# Changing a minibinder against a Lentilactobacillus phage tail assembly chaperone

The target was a phage tail assembly chaperone from Lentilactobacillus, possibly a single domain of it.

Target sequence: MAQVNISDFLAENVDSEPATEEVHFKRFKSPFIIKEITNDENDAIQKQATTRHFDKVTRQVVEQTDPAKYAELLVAKSVVQPDLNNAELQKSYGAIAKPTELLKKMLKFSEMNTLSTKVQELSGIGVGLDEVADDVKK

Starting binder sequence: SRRRLSRFSIILAIYFLAFNAELLAESGASEEEFRRFFRSRSRAIRRAIRENGVEEAEVLEAFRVSRDSALRALDRYYGARR

Predicted starting complex, target first:
Amino acid sequence: MAQVNISDFLAENVDSEPATEEVHFKRFKSPFIIKEITNDENDAIQKQATTRHFDKVTRQVVEQTDPAKYAELLVAKSVVQPDLNNAELQKSYGAIAKPTELLKKMLKFSEMNTLSTKVQELSGIGVGLDEVADDVKK
Amino acid sequence: SRRRLSRFSIILAIYFLAFNAELLAESGASEEEFRRFFRSRSRAIRRAIRENGVEEAEVLEAFRVSRDSALRALDRYYGARR
């Protein structure tokens, strides 16, 4: 007699807000805020980071993901605060319109490493590799 | 206590090897610092692959591609000085 109520699964009855997390850096008065990425966003990032070339030997198109490009797109897509598309912000760092390049200009290596670790945890449902964290901090 | 890392988390760590290598070089690290990072992170990833039972062809290939990308960065940023 108990029935699954399909209304429990309707889009309007499900919390669609992505999980978010604040990331605080001493150099900035306000925290960064990151969000988890959606499956659609991950698919788009995969496509953007994947190159295709024709292999003359096998006579097939080969797809290859550029790992650094994937990671940088993932981190940039995850940042919701600050707004990396804000024109005033972009101008202040040299009129850099690409979110990934802007972020690299804003953050020191240690800060980017911290941010990317938290992005990985939020979207990847895992923890970074603990034993190397100390090696990259300065 | 150790927690098991998911296959996806390990793939992300693999991809971030190349990303962080590029970032480290762009930030002005010495070749010695770069090589130390590369060796340390590669060891940690190799251990994670083994300990989490994901020695699969796709994972190992991703790891190879990421290491190759980091090594190309090494050559781009430091190779003209050798």
């Amino acid at each position: 007699m108990a029935q699954v109520n399909i209304s429990d699964f309707l889009a309007e009855n499900v919390d669609s807000e992505p999980a978010t997390e604040e990331v605080h850096f001493k150099r900035f008065k306000s925290p960064f805020i990151i969000k988890e990425i959606t499956n659609d966003e991950n698919d788009a990032i995969q496509k953007q980071a994947t190159t295709r070339h024709f292999d003359k030997v096998t006579r097939q198109v080969v797809e290859q993901t550029d790992p650094a490009k994937y990671a940088e797109l993932l981190v940039a897509k995850s940042v919701v605060q600050p707004d990396l598309n804000n024109a005033e912000l972009q101008k202040s760092y040299g009129a850099i319109a690409k979110p990934t390049e802007l972020l690299k200009k804003m953050l020191k290596f240690s800060e980017m490493n911290t941010l990317s670790t938290k992005v990985q945890e939020l979207s990847g449902i895992g923890v970074g590799l603990d034993e190397v964290a100390d090696d990259v901090k300065k | 206590s150790r927690r098991r890392l998911s296959r996806f988390s390990i793939i992300l760590a693999i991809y971030f090897l190349a990303f962080n290598a590029e970032l480290l070089a762009e930030s002005g690290a010495s070749e010695e610092e770069f090589r130390r990072f590369f060796r340390s992170r590669s060891r940690a990833i190799r251990r994670a692959i083994r300990e989490n039972g994901v020695e699969e062809a796709e994972v190992l290939e991703a790891f190879r591609v990421s290491r190759d990308s980091a090594l190309r960065a090494l050559d781009r940023y430091y190779g003209a000085r050798r």

None of these binders was made or assayed, so every structure and effect on binding is a prediction.

## Along the binder's first helix

Step 1, F19M in the binder's first helix, came out behind in the prediction. F19 had rested against target A71, E72 and M112. Methionine kept A71 and E72 and reached A68 and V75, but lost M112, and the salt bridge from binder E26 to target K104 disappeared too. A broad ring probably spanned this patch better than a flexible chain. The starting design remained the template, the best design so far and the basis for the next change.

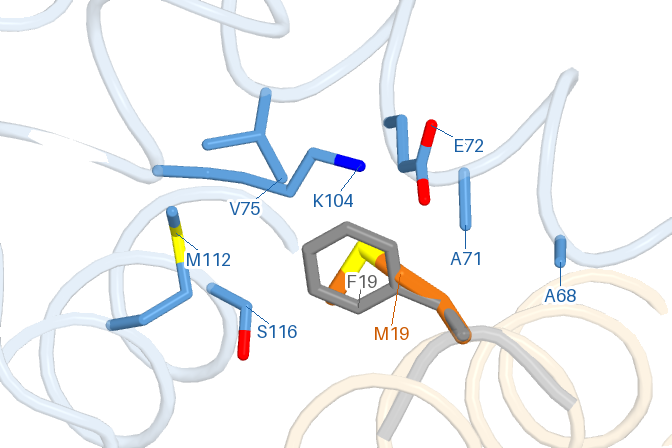
F19M near target A71, E72 and M112, with the old side chain gray, the new one orange and target residues blue. Each close-up shows one of several predicted models, with close polar atoms joined by dashes; the discussion ignores those that don't recur across predictions.

Step 2, E26R, was computed to be unfavorable. The binder's glutamate had paired with target K104, whereas arginine found no lasting partner. Reversing the charge beside a lysine likely replaced attraction with repulsion.

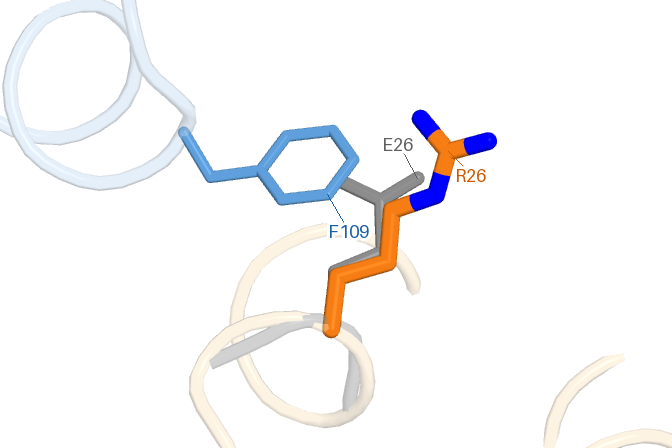
E26R with target F109, the old binder overlaid on the new pose.

With A18W in step 3, the modelled interface deteriorated. Binder A18 had lain against target P67 and A68, and the tryptophan variant could not be placed reliably. The helix presumably approached too closely here to admit a large ring.

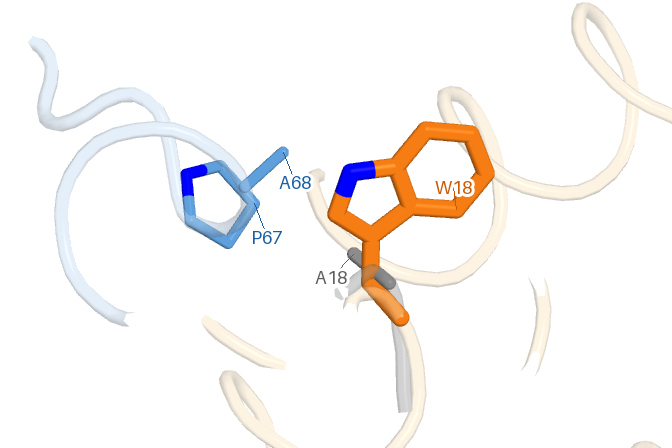
A18W beside target P67 and A68.

Step 4, Y15R, was predicted to bind much better. Binder Y15 had touched target P67 and Y70. Arginine retained both, extended to T65 and formed a hydrogen bond with Q46. Its slender chain may have fitted better than the rigid ring while allowing its tip to reach a polar partner. This variant became the template.

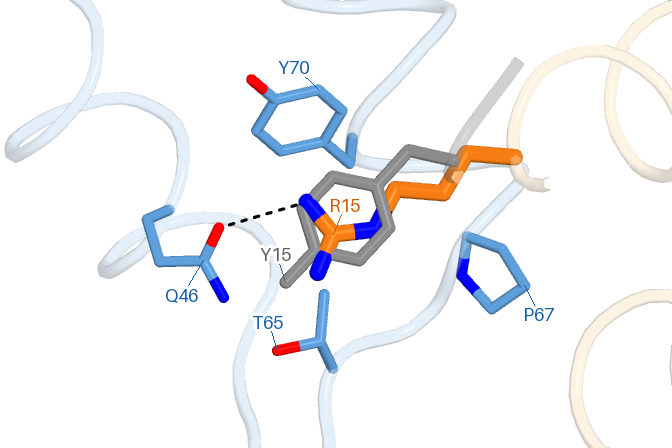
Y15R among target Q46, T65, P67 and Y70.

In step 5, the predicted effect of F16Y was strongly negative. Binder F16 had nestled among target A71, L74, V75, S116 and Q120; with tyrosine, no dependable binding pose emerged. The added hydroxyl may have lacked room or a partner in this largely nonpolar pocket.

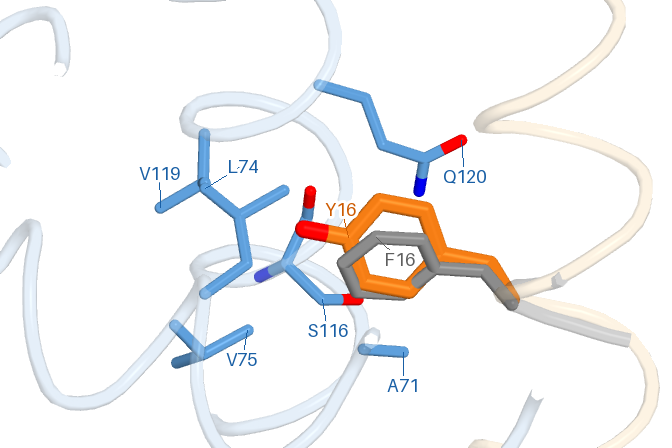
F16Y near target A71, L74, V75, S116 and Q120, the variant overlaid on the earlier design's pose.

Step 6, F16W, came out far behind in the prediction. Again, the phenylalanine's well-defined contacts gave way to an uncertain pose. Together, the two variants suggested that the pocket could take little more bulk than phenylalanine, so the template kept F16.

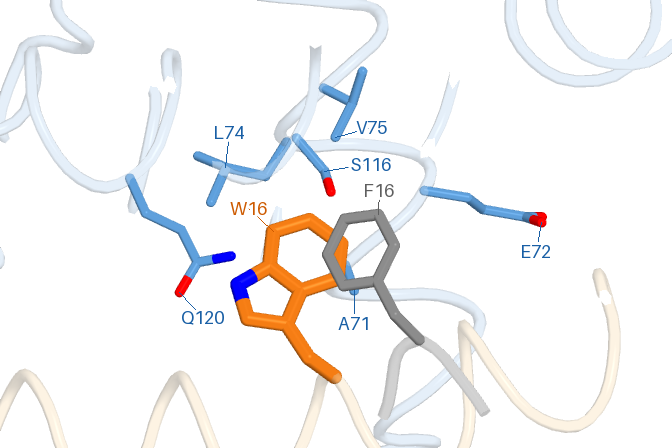
F16W near target A71, L74, V75, S116 and Q120.

## The N-terminal loop and neighboring helical turns

Step 7, R4N, made no appreciable difference to the prediction. Neither residue at this binder loop position held a persistent contact with the target, which probably explained the indifference. R4 stayed.

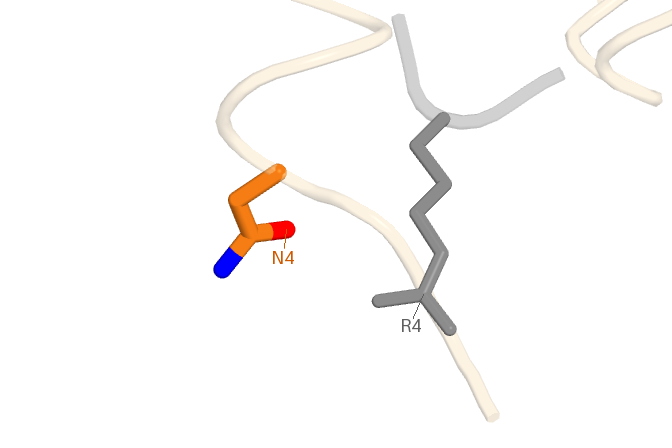
R4N, the old binder overlaid on the new pose, with no target residue close enough to draw.

F8Y, in step 8, was computed to be neutral. Early in the first helix, binder F8 had leaned on target G124. Tyrosine only grazed N42, Y70 and I125, while binder L12 gained contact with target L74. The small loss and gain may have cancelled, and the template was unchanged.

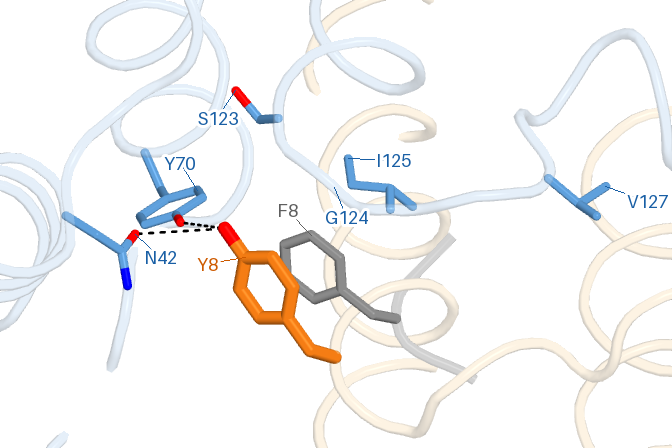
F8Y near target N42, Y70, G124 and I125.

The modelled interface improved with A13K in step 9. At this first-helix position, alanine and lysine both merely brushed target Q120, although binder F19 picked up target A68. These contacts did not clearly explain the gain. K13 joined R15 in the template.

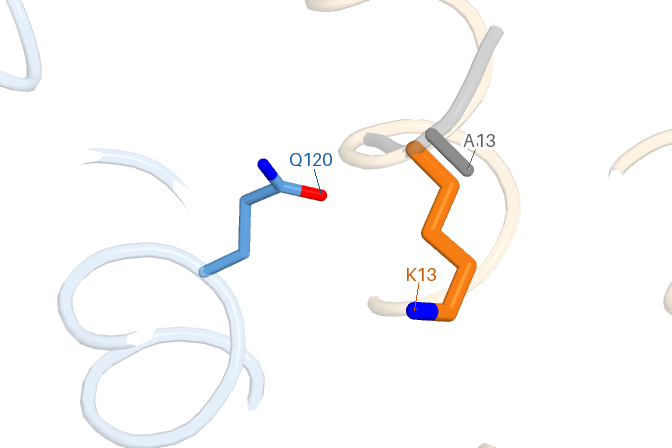
A13K beside target Q120.

Step 10, R3F, came out level in the prediction. In the binder's loop, R3 had skimmed target L129, A133, D134 and D135, whereas phenylalanine settled against E131. A nonpolar ring probably had little to gain on this acidic stretch, and it was not kept.

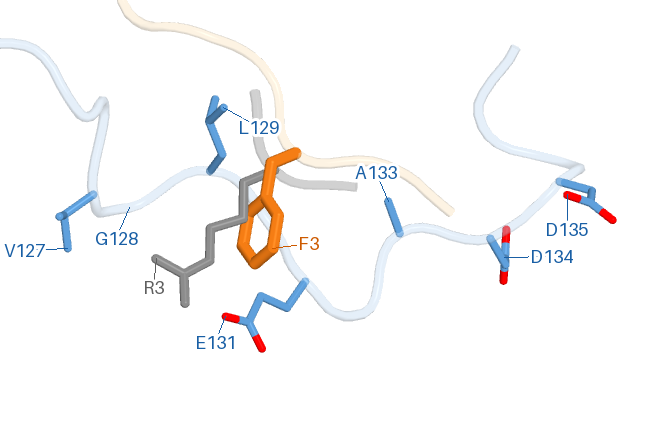
R3F near target L129, E131, A133, D134 and D135.

## The helix surface facing target M112 and F109

Step 11, F19L, was predicted to bind worse. Leucine preserved the binder's contacts with target A68, A71 and E72 but lost M112. The pose moved, binder S27 met target F109, and the bridge between binder E26 and target K104 broke. Methionine had caused the same two losses, suggesting that the F19 ring helped hold this end of the helix in position.

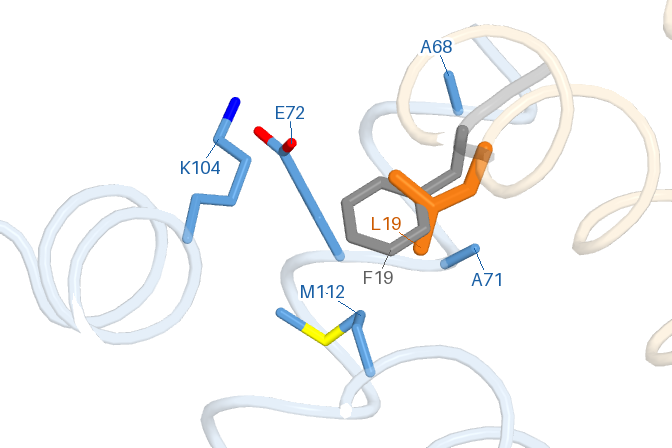
F19L near target A68, A71, E72, K104 and M112.

For L23F in step 12, the predicted effect was positive. Binder L23, one turn beyond F19, had touched target F109 and M112; phenylalanine kept both and added K104. Binder F19 also reached target V75, and hydrogen bonds appeared from binder N20 to target S116 and from binder R41, in the second helix, to target N113. The larger ring seemed to fill the hydrophobic patch and seat its neighbors more closely. The template now carried K13, R15 and F23.

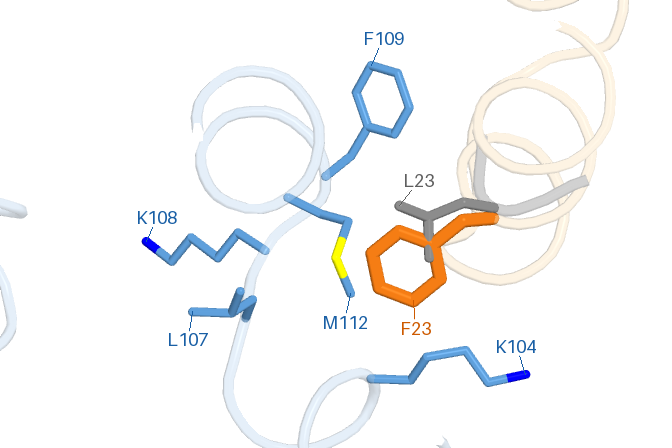
L23F among target K104, L107, K108, F109 and M112.

Step 13, L24A, left predicted binding about the same. Binder position 24 touched target F109 with either side chain, so leucine's extra carbons apparently contributed little. The template retained L24.

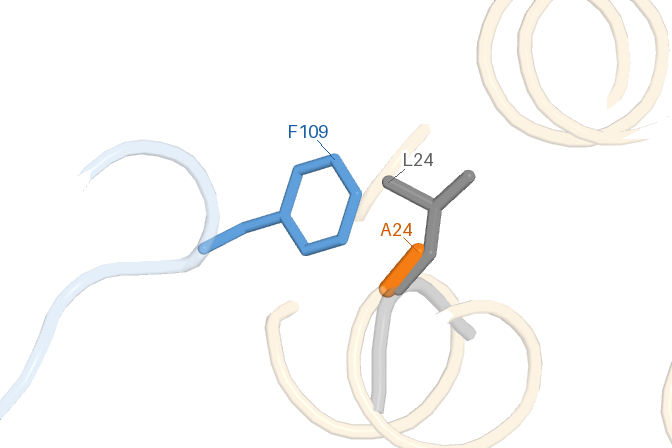
L24A beside target F109.

## From the N-terminal loop to the middle of the first helix

Step 14, the reversion K13A, was computed to be neutral. The lysine's glancing contact with target Q120 gave way to an alanine contact with L129. Binder L5 and A44 gained target V127 and A133, respectively, while binder F19 lost target V75. The earlier advantage of lysine was thus not evident with F23 present, making it doubtful that the target needed this charge. K13 remained in the template.

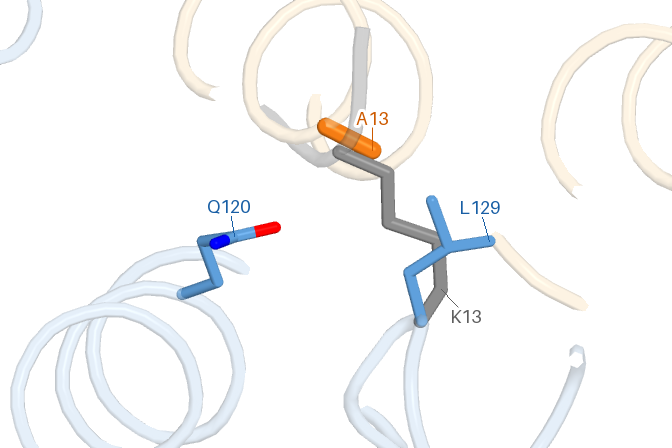
K13A near target Q120 and L129.

With R3Q in step 15, the modelled interface neither improved nor deteriorated. Binder R3 had just grazed target I125, and glutamine made similarly faint contacts with D130, E131 and D134. Binder F19 lost target V75 without evident cost. Like R3F, this change suggested a loosely engaged loop, and it was set aside.

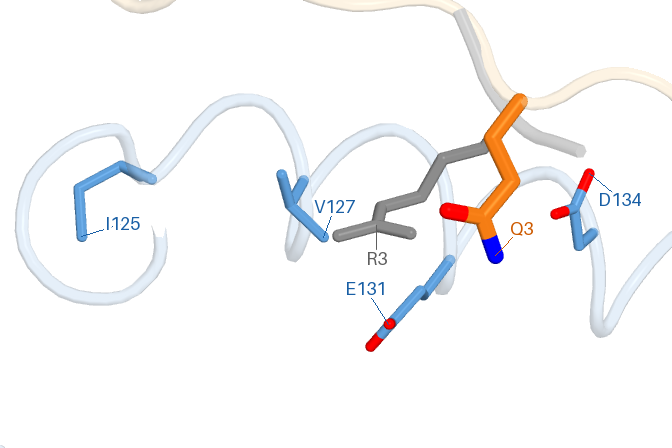
R3Q near target I125, V127, E131 and D134.

Step 16, R15M, came out about even in the prediction. Methionine preserved the binder's packing against target P67 and Y70 but gave up the hydrogen bond to Q46. That bond therefore looked dispensable, and the large gain from Y15R may have owed more to replacing the ring with a long, flexible chain. R15 was retained.

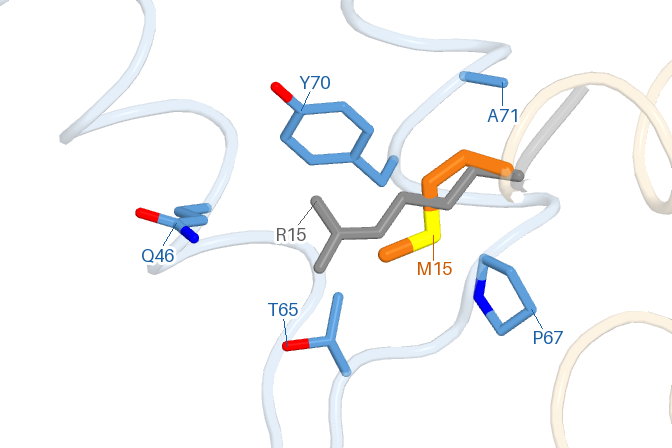
R15M among target Q46, T65, P67 and Y70.

The predicted effect of F16M in step 17 was negligible. Methionine held target V75, S116 and Q120 but released A71 and L74, and binder F19 lost target A68 and V75. Binder S9 switched its hydrogen bond from the backbone of target G124 to Q120, while binder N20 and S69 gained target F109 and P67, respectively. Unlike the larger rings, methionine apparently fitted the pocket, with new contacts perhaps offsetting the losses. The template kept F16.

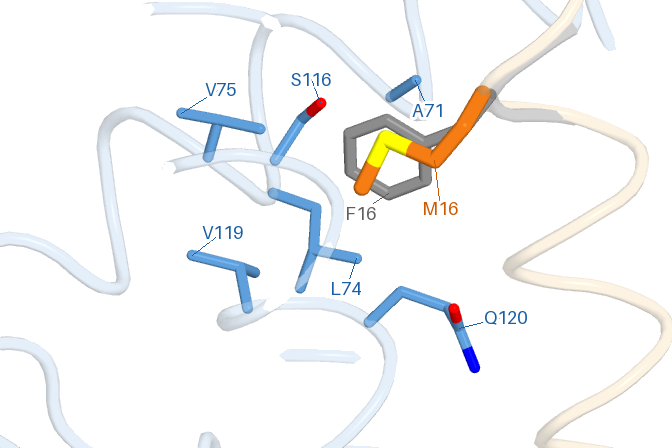
F16M near target A71, L74, V75, S116 and Q120.

Step 18, L12Y, was computed to be strongly unfavorable. Binder L12 had sat among target Y70, L74 and Q120. Tyrosine kept Y70, touched I125 and hydrogen-bonded to N42, but left L74 and Q120 as the pose shifted. Binder F8 and S9 both lost their hold on target G124, and binder F19 lost target V75. The ring was probably too large for the leucine's site, and its new hydrogen bond did not compensate for the displacement.

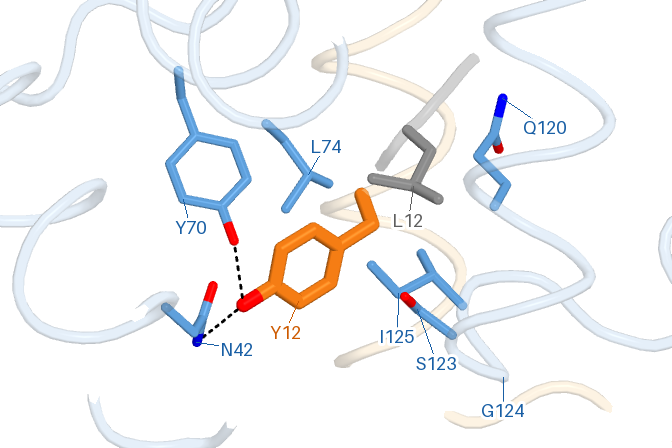
L12Y near target N42, Y70, L74, Q120, G124 and I125.

## The interface as a whole

The best design was the template from step 12, carrying A13K, Y15R and L23F. It was predicted to bind much better than the starting design, with a confidently modelled interface.

Final binder sequence: SRRRLSRFSIILKIRFLAFNAEFLAESGASEEEFRRFFRSRSRAIRRAIRENGVEEAEVLEAFRVSRDSALRALDRYYGARR

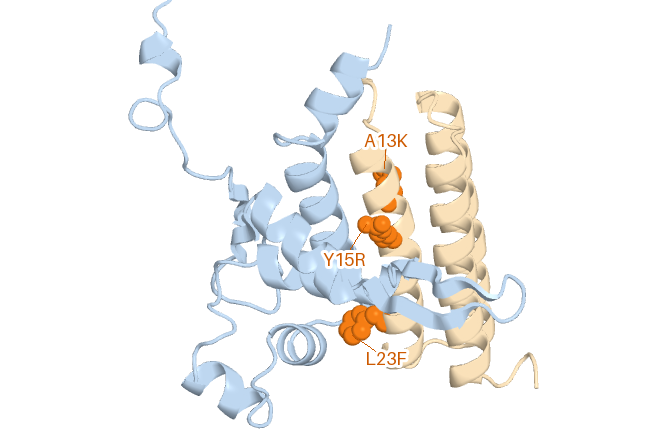
The final complex, with the target pale blue, the binder pale orange and the side chains that differ from the start shown as orange spheres.

## What the target wanted from a binder

The predictions favored a helix presenting binder positions 12, 15, 16, 19 and 23 to the target's helical face. Position 12 suited leucine against target Y70 and L74, and position 16 took phenylalanine or methionine near target V75, S116 and Q120. Phenylalanine was preferred at 19 and 23, on either side of target M112. Position 15 suited a long, flexible side chain, arginine or methionine, over target P67 and Y70.

Around this core, the predictions favored a small residue at binder position 18 and glutamate at 26, opposite target K104. Binder positions 3, 4, 8 and 24 tolerated the changes tried, and lysine at 13 helped in only one background. The changes to avoid were tyrosine at 12 or 15, tyrosine or tryptophan at 16, tryptophan at 18, leucine or methionine at 19, and arginine at 26.